# Redesigning a nanobody against a Sphingomonas protein

The target is a surface-adhesin protein E-like domain-containing protein from an unclassified Sphingomonas.

Target sequence: MLMVAQDDNPWRKVATADTGAIWSVRANDLANEGEMNPVFWATADYSADRTVRVRSSKRRFAIDCAAATYQVLANIDYDPQGNVVDSTNEAANRYRHRPIAPETIGEELAKAACPTGKYGG

Starting nanobody, numbered sequentially along the chain: EVQLVESGGGLVQPGGSLRLSCTTSTSFFDLLVMGWYRQAPGKQRELVASIFIGGGTEYADSMKGRFTISRDNARNTVFLEMNNLTTEDTAVYYCNALPDPVFFPSGTYWGQGTQVTVSS

Co-folded model of the target and the binder:
């Protein structure tokens, strides 16, 4: 029996922003395909995005698929060397429910995280 | 849409201080990376300072120690405290918001600028 790698929680690309940032979700956070209130990590790779001065970000989202709202539970920004240059804590953002606007990366994340056909309803 | 309104510019003597303010109307202010840029006549617009959503700051090397960026999320306002000003700080200062594409369609938002003049 071969050893199974312990880092088999891959990032799944969801969208590329108009500015070039690549947004991905952590696949195993979304393993329950019926979940109407998913909580998951997403990452942004800014290497091709000249409007952003950090290299990458990780964000933790909670989505209410029926209400079409989300919360940003955490945000961590990294420089090109992988050092943390900014971070928020989860408690500070817990009650900020925000509507998901059309034609945004937030809409693409919601479509990827919510059960098929259940986003917004 | 993010609307940015700067204030606090004016005429000041060398060695003086000014506090610039920039207020926004968006309920998403606490998720905007905010910044101050400046442009002197005949020069390119340059970064002065940035403040990230978690409060981390970044300064251009030449401004470090004299300028302080801060934010008040309750008032949707970002500030630039400028101390020990010299004639070389004379410029139009612009507030900038880097909108998060998660919340907004792509774009970068700029204020109209506020003039800072350092002269005897």

All structures here are computer models, and every effect on binding is predicted from them rather than measured.

## Design 1: G56Y and P101I

Together, G56Y in CDR2 and P101I in CDR3 are predicted to impair binding. Originally, the backbone of Gly56 hydrogen-bonds to target Asp86, while Pro101 rests against target Ile105 and shares a backbone hydrogen bond with it. The variant cannot be placed reliably, so its contacts are unknown. The starting nanobody remains the running best.

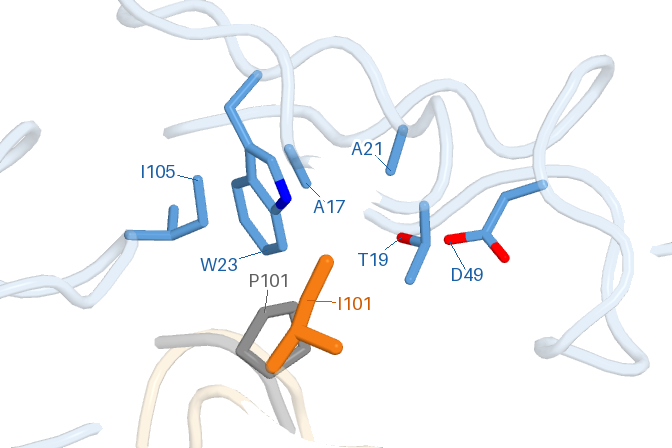
P101I near target Trp23 and Ile105, with the old side chain gray, the new one orange and target residues blue. The close-ups each come from a single predicted structure, whose polar contacts are dashed; some don't hold up in repeat predictions, and the text doesn't count them.

## Design 2: F52Y and Y59F

With F52Y and Y59F, both in CDR2, predicted affinity is higher. Tyr52 keeps the ring's contacts with target Val54 and Asp86 and also reaches Val85, although binder Val102 loses its hydrogen bond to target Thr104. Position 59 has no stable contact before or after, making Tyr52 the likelier contributor, though neither is tested alone. Both are carried forward.

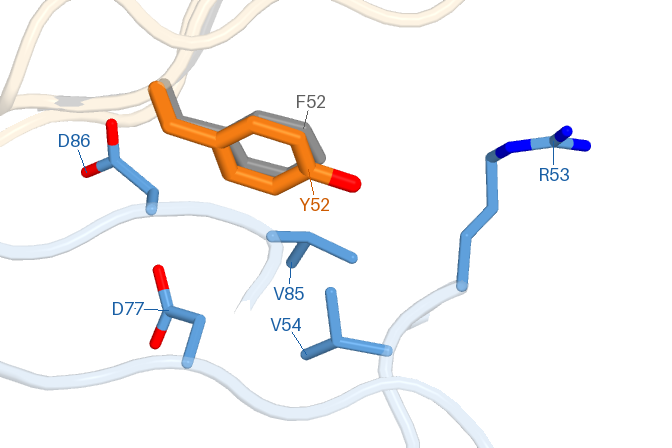
F52Y beside target Val54, Val85 and Asp86.

## Design 3: S50Q and G55F

The CDR2 pair S50Q and G55F is computed to be favorable. Gln50 only grazes target Arg53, as serine did, and Phe55 retains glycine's backbone hydrogen bond to target Asp86. These unchanged contacts do not explain the gain, though binder Val102 recovers its bond to target Thr104. Both substitutions join the running best.

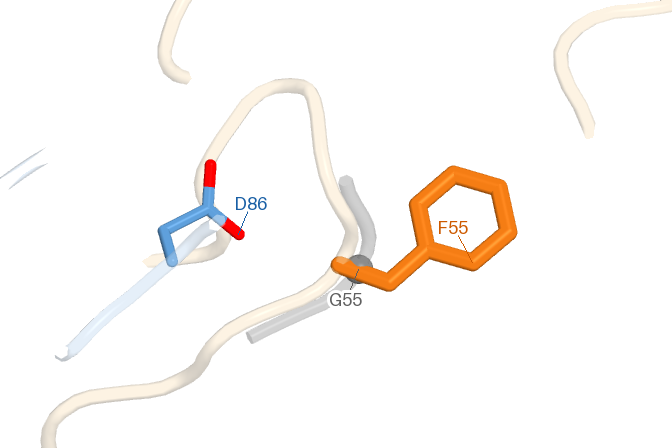
G55F next to target Asp86.

## Design 4: G54A and E58T

G54A and E58T in CDR2 give a much lower predicted affinity. Gly54's backbone bond to target Asp86 and Glu58's salt bridge to target Arg53 disappear, and the nanobody shifts. Ala54 merely brushes target Asn93, as Thr58 does target Asp86. A methyl group may distort the loop, and threonine cannot replace the charge, so either could be responsible. Neither is kept.

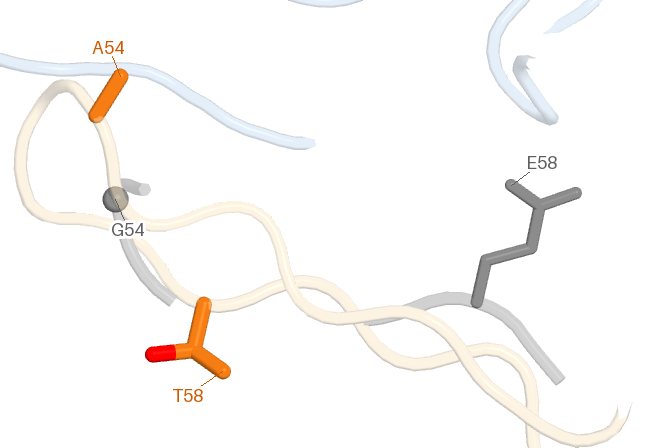
G54A and E58T, with the old binder laid onto the new pose.

## Design 5: F103Y

F103Y in CDR3 leaves predicted affinity about the same. Either ring lies against target Tyr70, Val72 and Arg98, suggesting that the hydroxyl is tolerated but adds little. Elsewhere, binder Leu98 loses contact with target Val52, and binder Val102 its bond to target Thr104. The running best keeps Phe103.

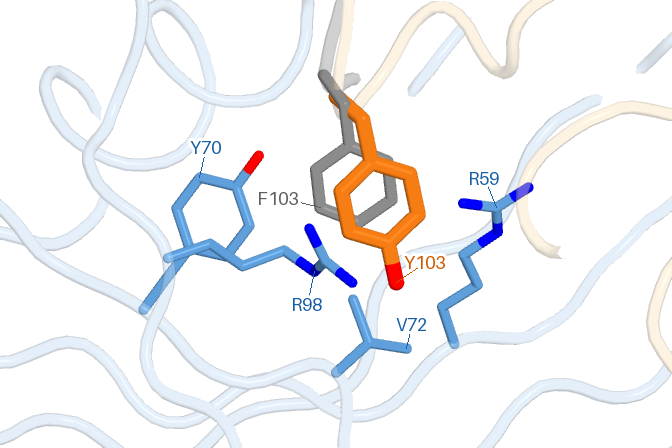
F103Y among target Tyr70, Val72 and Arg98.

## Design 6: Y52A and V102L

Combining Y52A in CDR2 with V102L in CDR3 is far inferior by the score. In the running best, Tyr52 covers target Val54 and Asp86, and Val102 nestles among target Trp23, Phe61, Tyr70 and Ile105. Alanine removes a ring and leucine may fit that hydrophobic pocket poorly, but without a dependable model of the variant, both explanations are tentative. The pair is dropped.

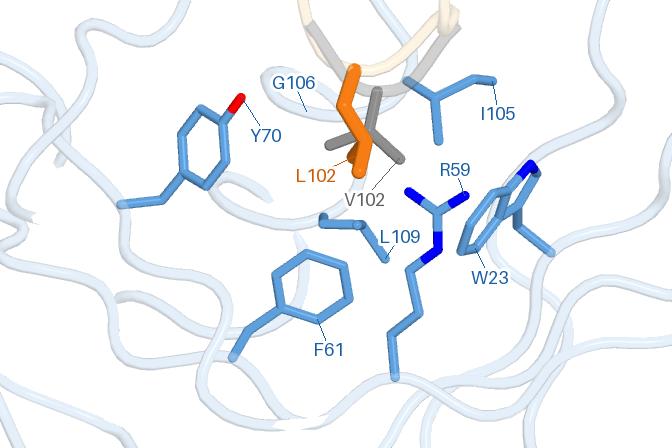
V102L surrounded by target Trp23, Phe61, Tyr70 and Ile105.

## Design 7: D30S and L31I

In CDR1, D30S and L31I are computed to be unfavorable. Asp30's salt bridges to target Arg96 and Arg98 give way to a hydrogen bond from neutral Ser30 to Arg98, and Ile31 loses leucine's contact with that arginine. The nanobody also shifts, shedding framework and CDR2 contacts, so the cost may extend beyond CDR1. The running best stands.

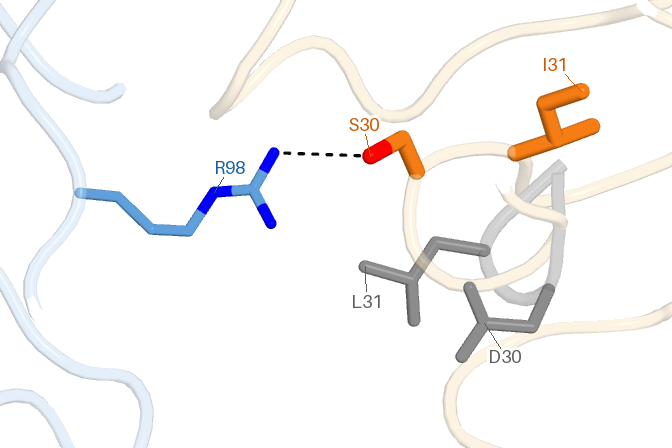
D30S and L31I near target Arg98, with the old binder laid onto the new pose.

## Design 8: Y52H and P101H

Introducing histidines through Y52H and P101H is predicted to impair binding. His52 trades contact with target Asp86 for a hydrogen bond to Asp77, and His101 adds one to target Thr19. However, binder Glu58 loses its salt bridge to target Arg53, and binder Ile53 and Leu98 lose some packing. These losses may outweigh the new bonds, and neither histidine is retained.

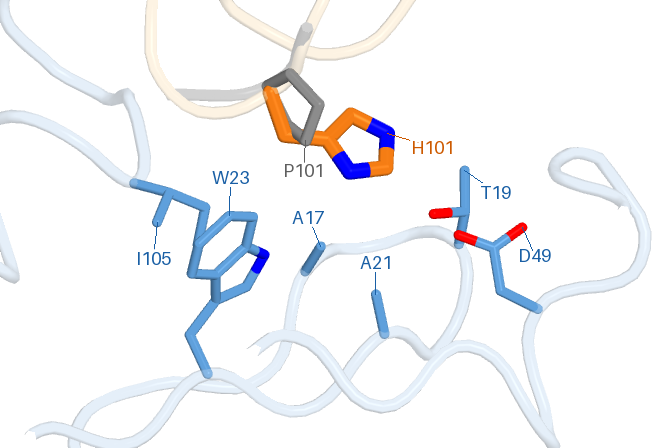
P101H near target Ala17, Thr19 and Ile105.

## Design 9: F103L and S106E

With F103L and S106E in CDR3, predicted affinity is lower. Leu103 still meets target Tyr70 and Arg98 but no longer Val72, and binder Val102 loses its hydrogen bond to target Tyr70. Glu106 gives up serine's faint contacts with target Asp18 and Thr19. Losing the ring or placing an acid near that aspartate could each hurt. Both are discarded.

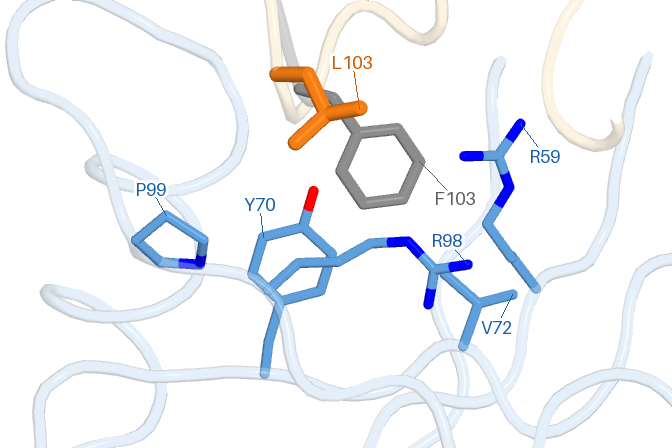
F103L beside target Tyr70, Val72 and Arg98.

## Design 10: S106A

S106A is computed to be roughly neutral. Ala106 sits against target Asp18, which serine only skimmed, so the hydroxyl seems dispensable in this setting. The running best retains Ser106.

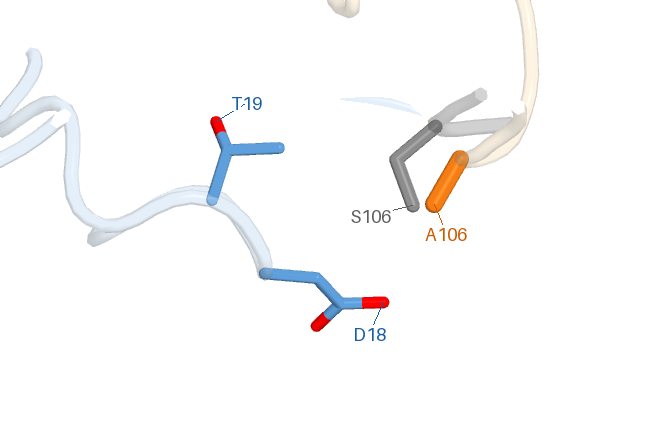
S106A next to target Asp18 and Thr19.

## Design 11: G54D and F55L

The neighboring substitutions G54D and F55L are predicted to impair binding severely. Both original residues hold target Asp86 through their backbones, and no trustworthy arrangement emerges for the variant. Asp54 could repel that carboxylate or strain a turn that needs glycine, though Leu55 may share the blame. Neither goes forward.

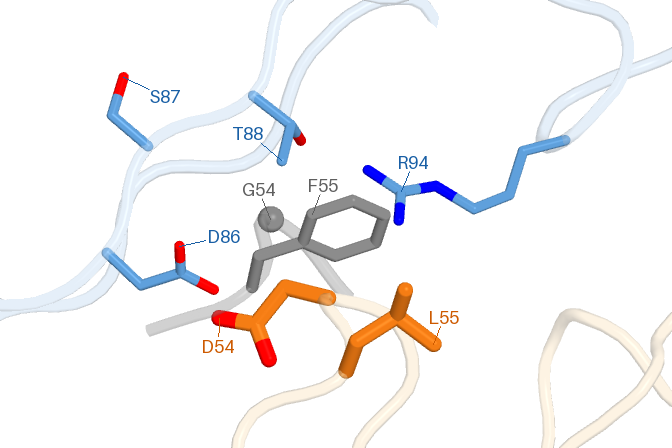
G54D and F55L near target Asp86, Ser87 and Thr88.

## Design 12: V102I

On its own, V102I is inferior by the score. Ile102 contacts the same target pocket of Trp23, Phe61, Tyr70 and Ile105, but its backbone bond to target Thr104 is gone, and binder Pro101 leaves target Ala17. One extra carbon may be enough to nudge the loop out of place. Valine stays.

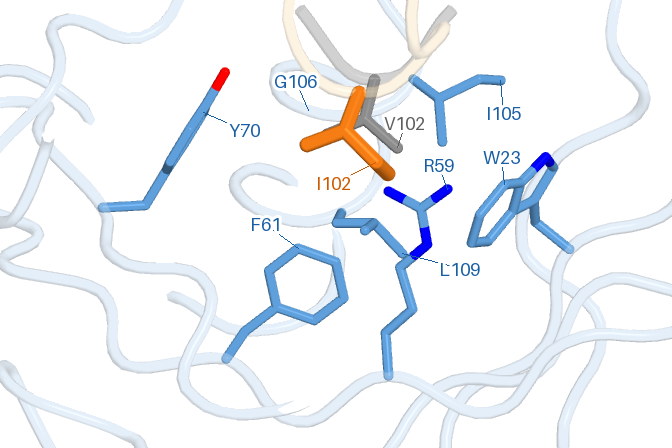
V102I among target Trp23, Phe61, Tyr70 and Ile105.

## Design 13: Q50D and D100E

Q50D in CDR2 plus D100E in CDR3 is computed to be strongly unfavorable. Beforehand, Gln50 lightly touches target Arg53 and Asp100 forms a salt bridge with target Arg59. Glutamate preserves the charge but may be too long for that pairing. The variant's placement is too uncertain to confirm this or exclude an effect of Asp50, and both are set aside.

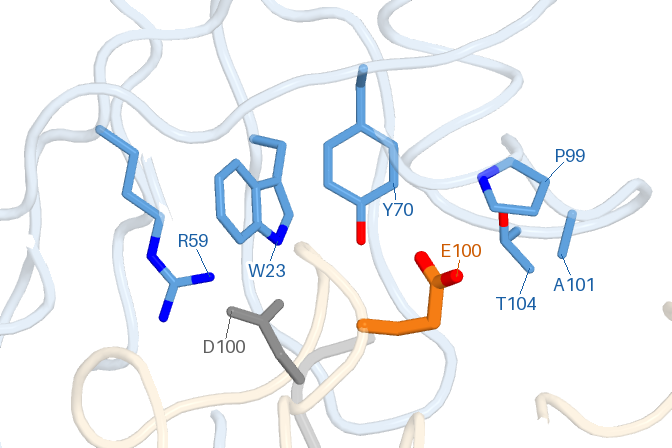
D100E near target Trp23, Arg59 and Tyr70.

## Design 14: I53Y

I53Y in CDR2 is predicted to improve binding. Isoleucine's packing against target Asn75 and Thr88 is replaced by a hydrogen bond from the Tyr53 backbone to target Asp86. Binder Gln50 now bonds to the target backbone at Thr51 and Arg53, and binder Tyr52 does so at Arg53.

Tyrosine may therefore act indirectly, by seating CDR2 better. The gain comes despite the loss of binder Asp30's salt bridges and binder Leu98's contact with target Val52. This becomes the running best.

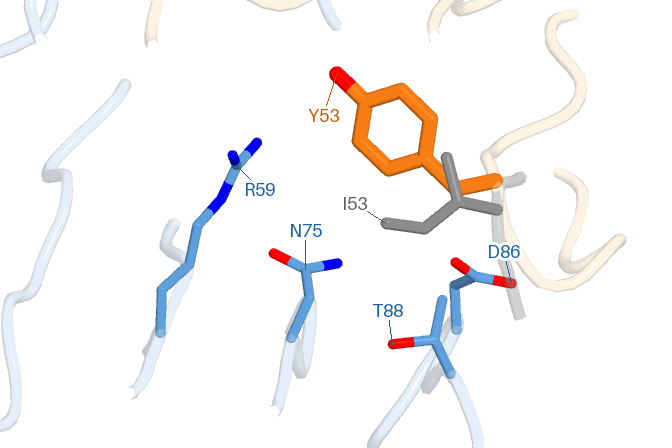
I53Y near target Asn75, Asp86 and Thr88.

## Design 15: F28Y and L98I

F28Y in CDR1 and L98I in CDR3 roughly tie with the running best by the score. Neither ring at position 28 engages the target consistently, and Ile98 meets target Thr51 just as leucine did. The substitutions are not adopted.

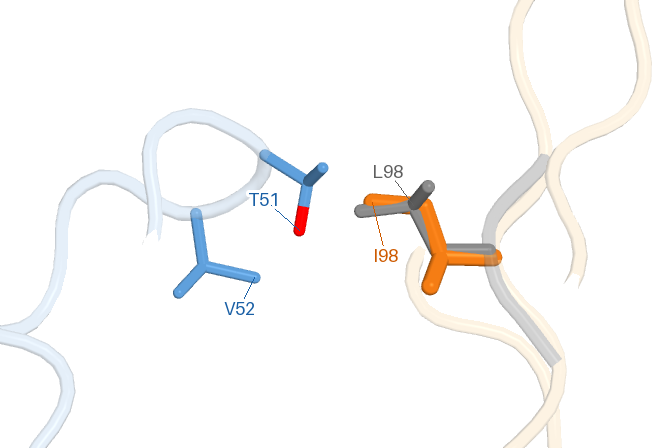
L98I beside target Thr51 and Val52.

## Design 16: Y53F and T57N

After Y53F and T57N in CDR2, predicted affinity is far lower. Yet Phe53 keeps the backbone bond to target Asp86, and Asn57, like threonine, hardly reaches target Val85. The contacts do not account for the drop or show which substitution causes it. Tyr53 and Thr57 remain.

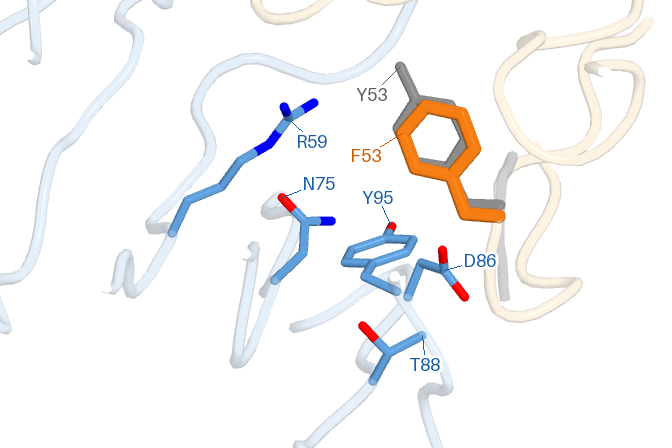
Y53F near target Arg59, Asn75 and Asp86.

## Design 17: Y52F and F104L

Pairing Y52F in CDR2 with F104L in CDR3 is predicted to impair binding greatly. Lacking the hydroxyl, Phe52 cannot make tyrosine's hydrogen bonds to the target backbone at Arg53 and Val54. Binder Tyr53 and Phe59 also lose their backbone bonds to the target. Position 104 stays in marginal contact with target Thr104, so Y52F is the more plausible cause, though it is not isolated. Neither is kept.

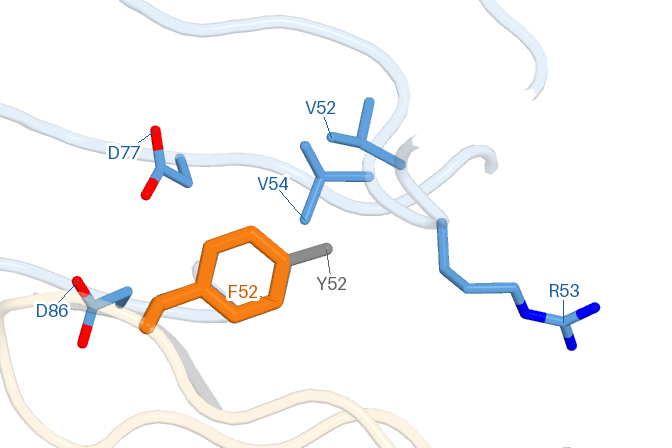
Y52F beside target Arg53, Val54 and Asp86.

## The overall best

Design 14 is the overall best, carrying S50Q, F52Y, I53Y, G55F and Y59F, all in CDR2. Its predicted affinity is far higher than the starting nanobody's, and its interface is modelled with confidence.

Final sequence: EVQLVESGGGLVQPGGSLRLSCTTSTSFFDLLVMGWYRQAPGKQRELVAQIYYGFGTEFADSMKGRFTISRDNARNTVFLEMNNLTTEDTAVYYCNALPDPVFFPSGTYWGQGTQVTVSS

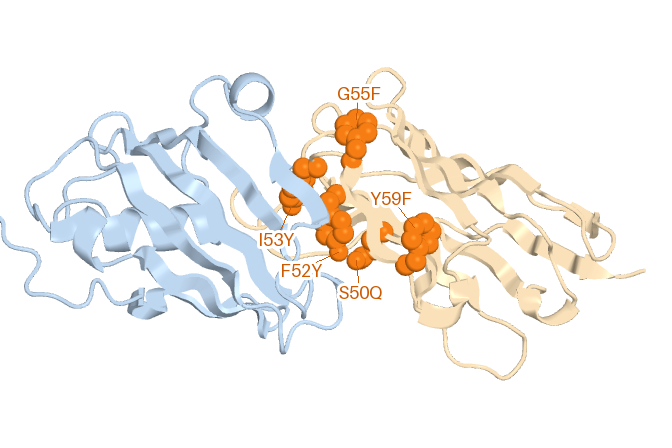
The final complex, with the target pale blue, the binder pale orange and side chains that differ from the start as orange spheres.

## What this target wants

In CDR3, the predictions favor a compact valine at position 102 for the target pocket formed by Trp23, Phe61, Tyr70 and Ile105. Even isoleucine does worse. Beside it, the best design pairs a short acid, Asp100, with target Arg59, and lays an aromatic ring at 103 against target Tyr70, Val72 and Arg98. Phenylalanine and tyrosine fare similarly there.

In CDR2, the predictions favor a hydrogen-bond network. The backbone of binder residues 53 to 56 holds target Asp86, with tyrosine preferred at 53, while the polar side chains of Gln50 and Tyr52 reach the target backbone around Arg53. That arginine also contacts binder Leu47 and Glu58 and forms a salt bridge with binder Asp61.

The models argue against enlarging binder Val102. Less certainly, because these substitutions came in pairs, they discourage replacing Gly54, Gly56 or Pro101, lengthening Asp100, or removing the hydroxyl from Tyr52 or Tyr53. The conservative substitutions F28Y, L98I and S106A make little predicted difference.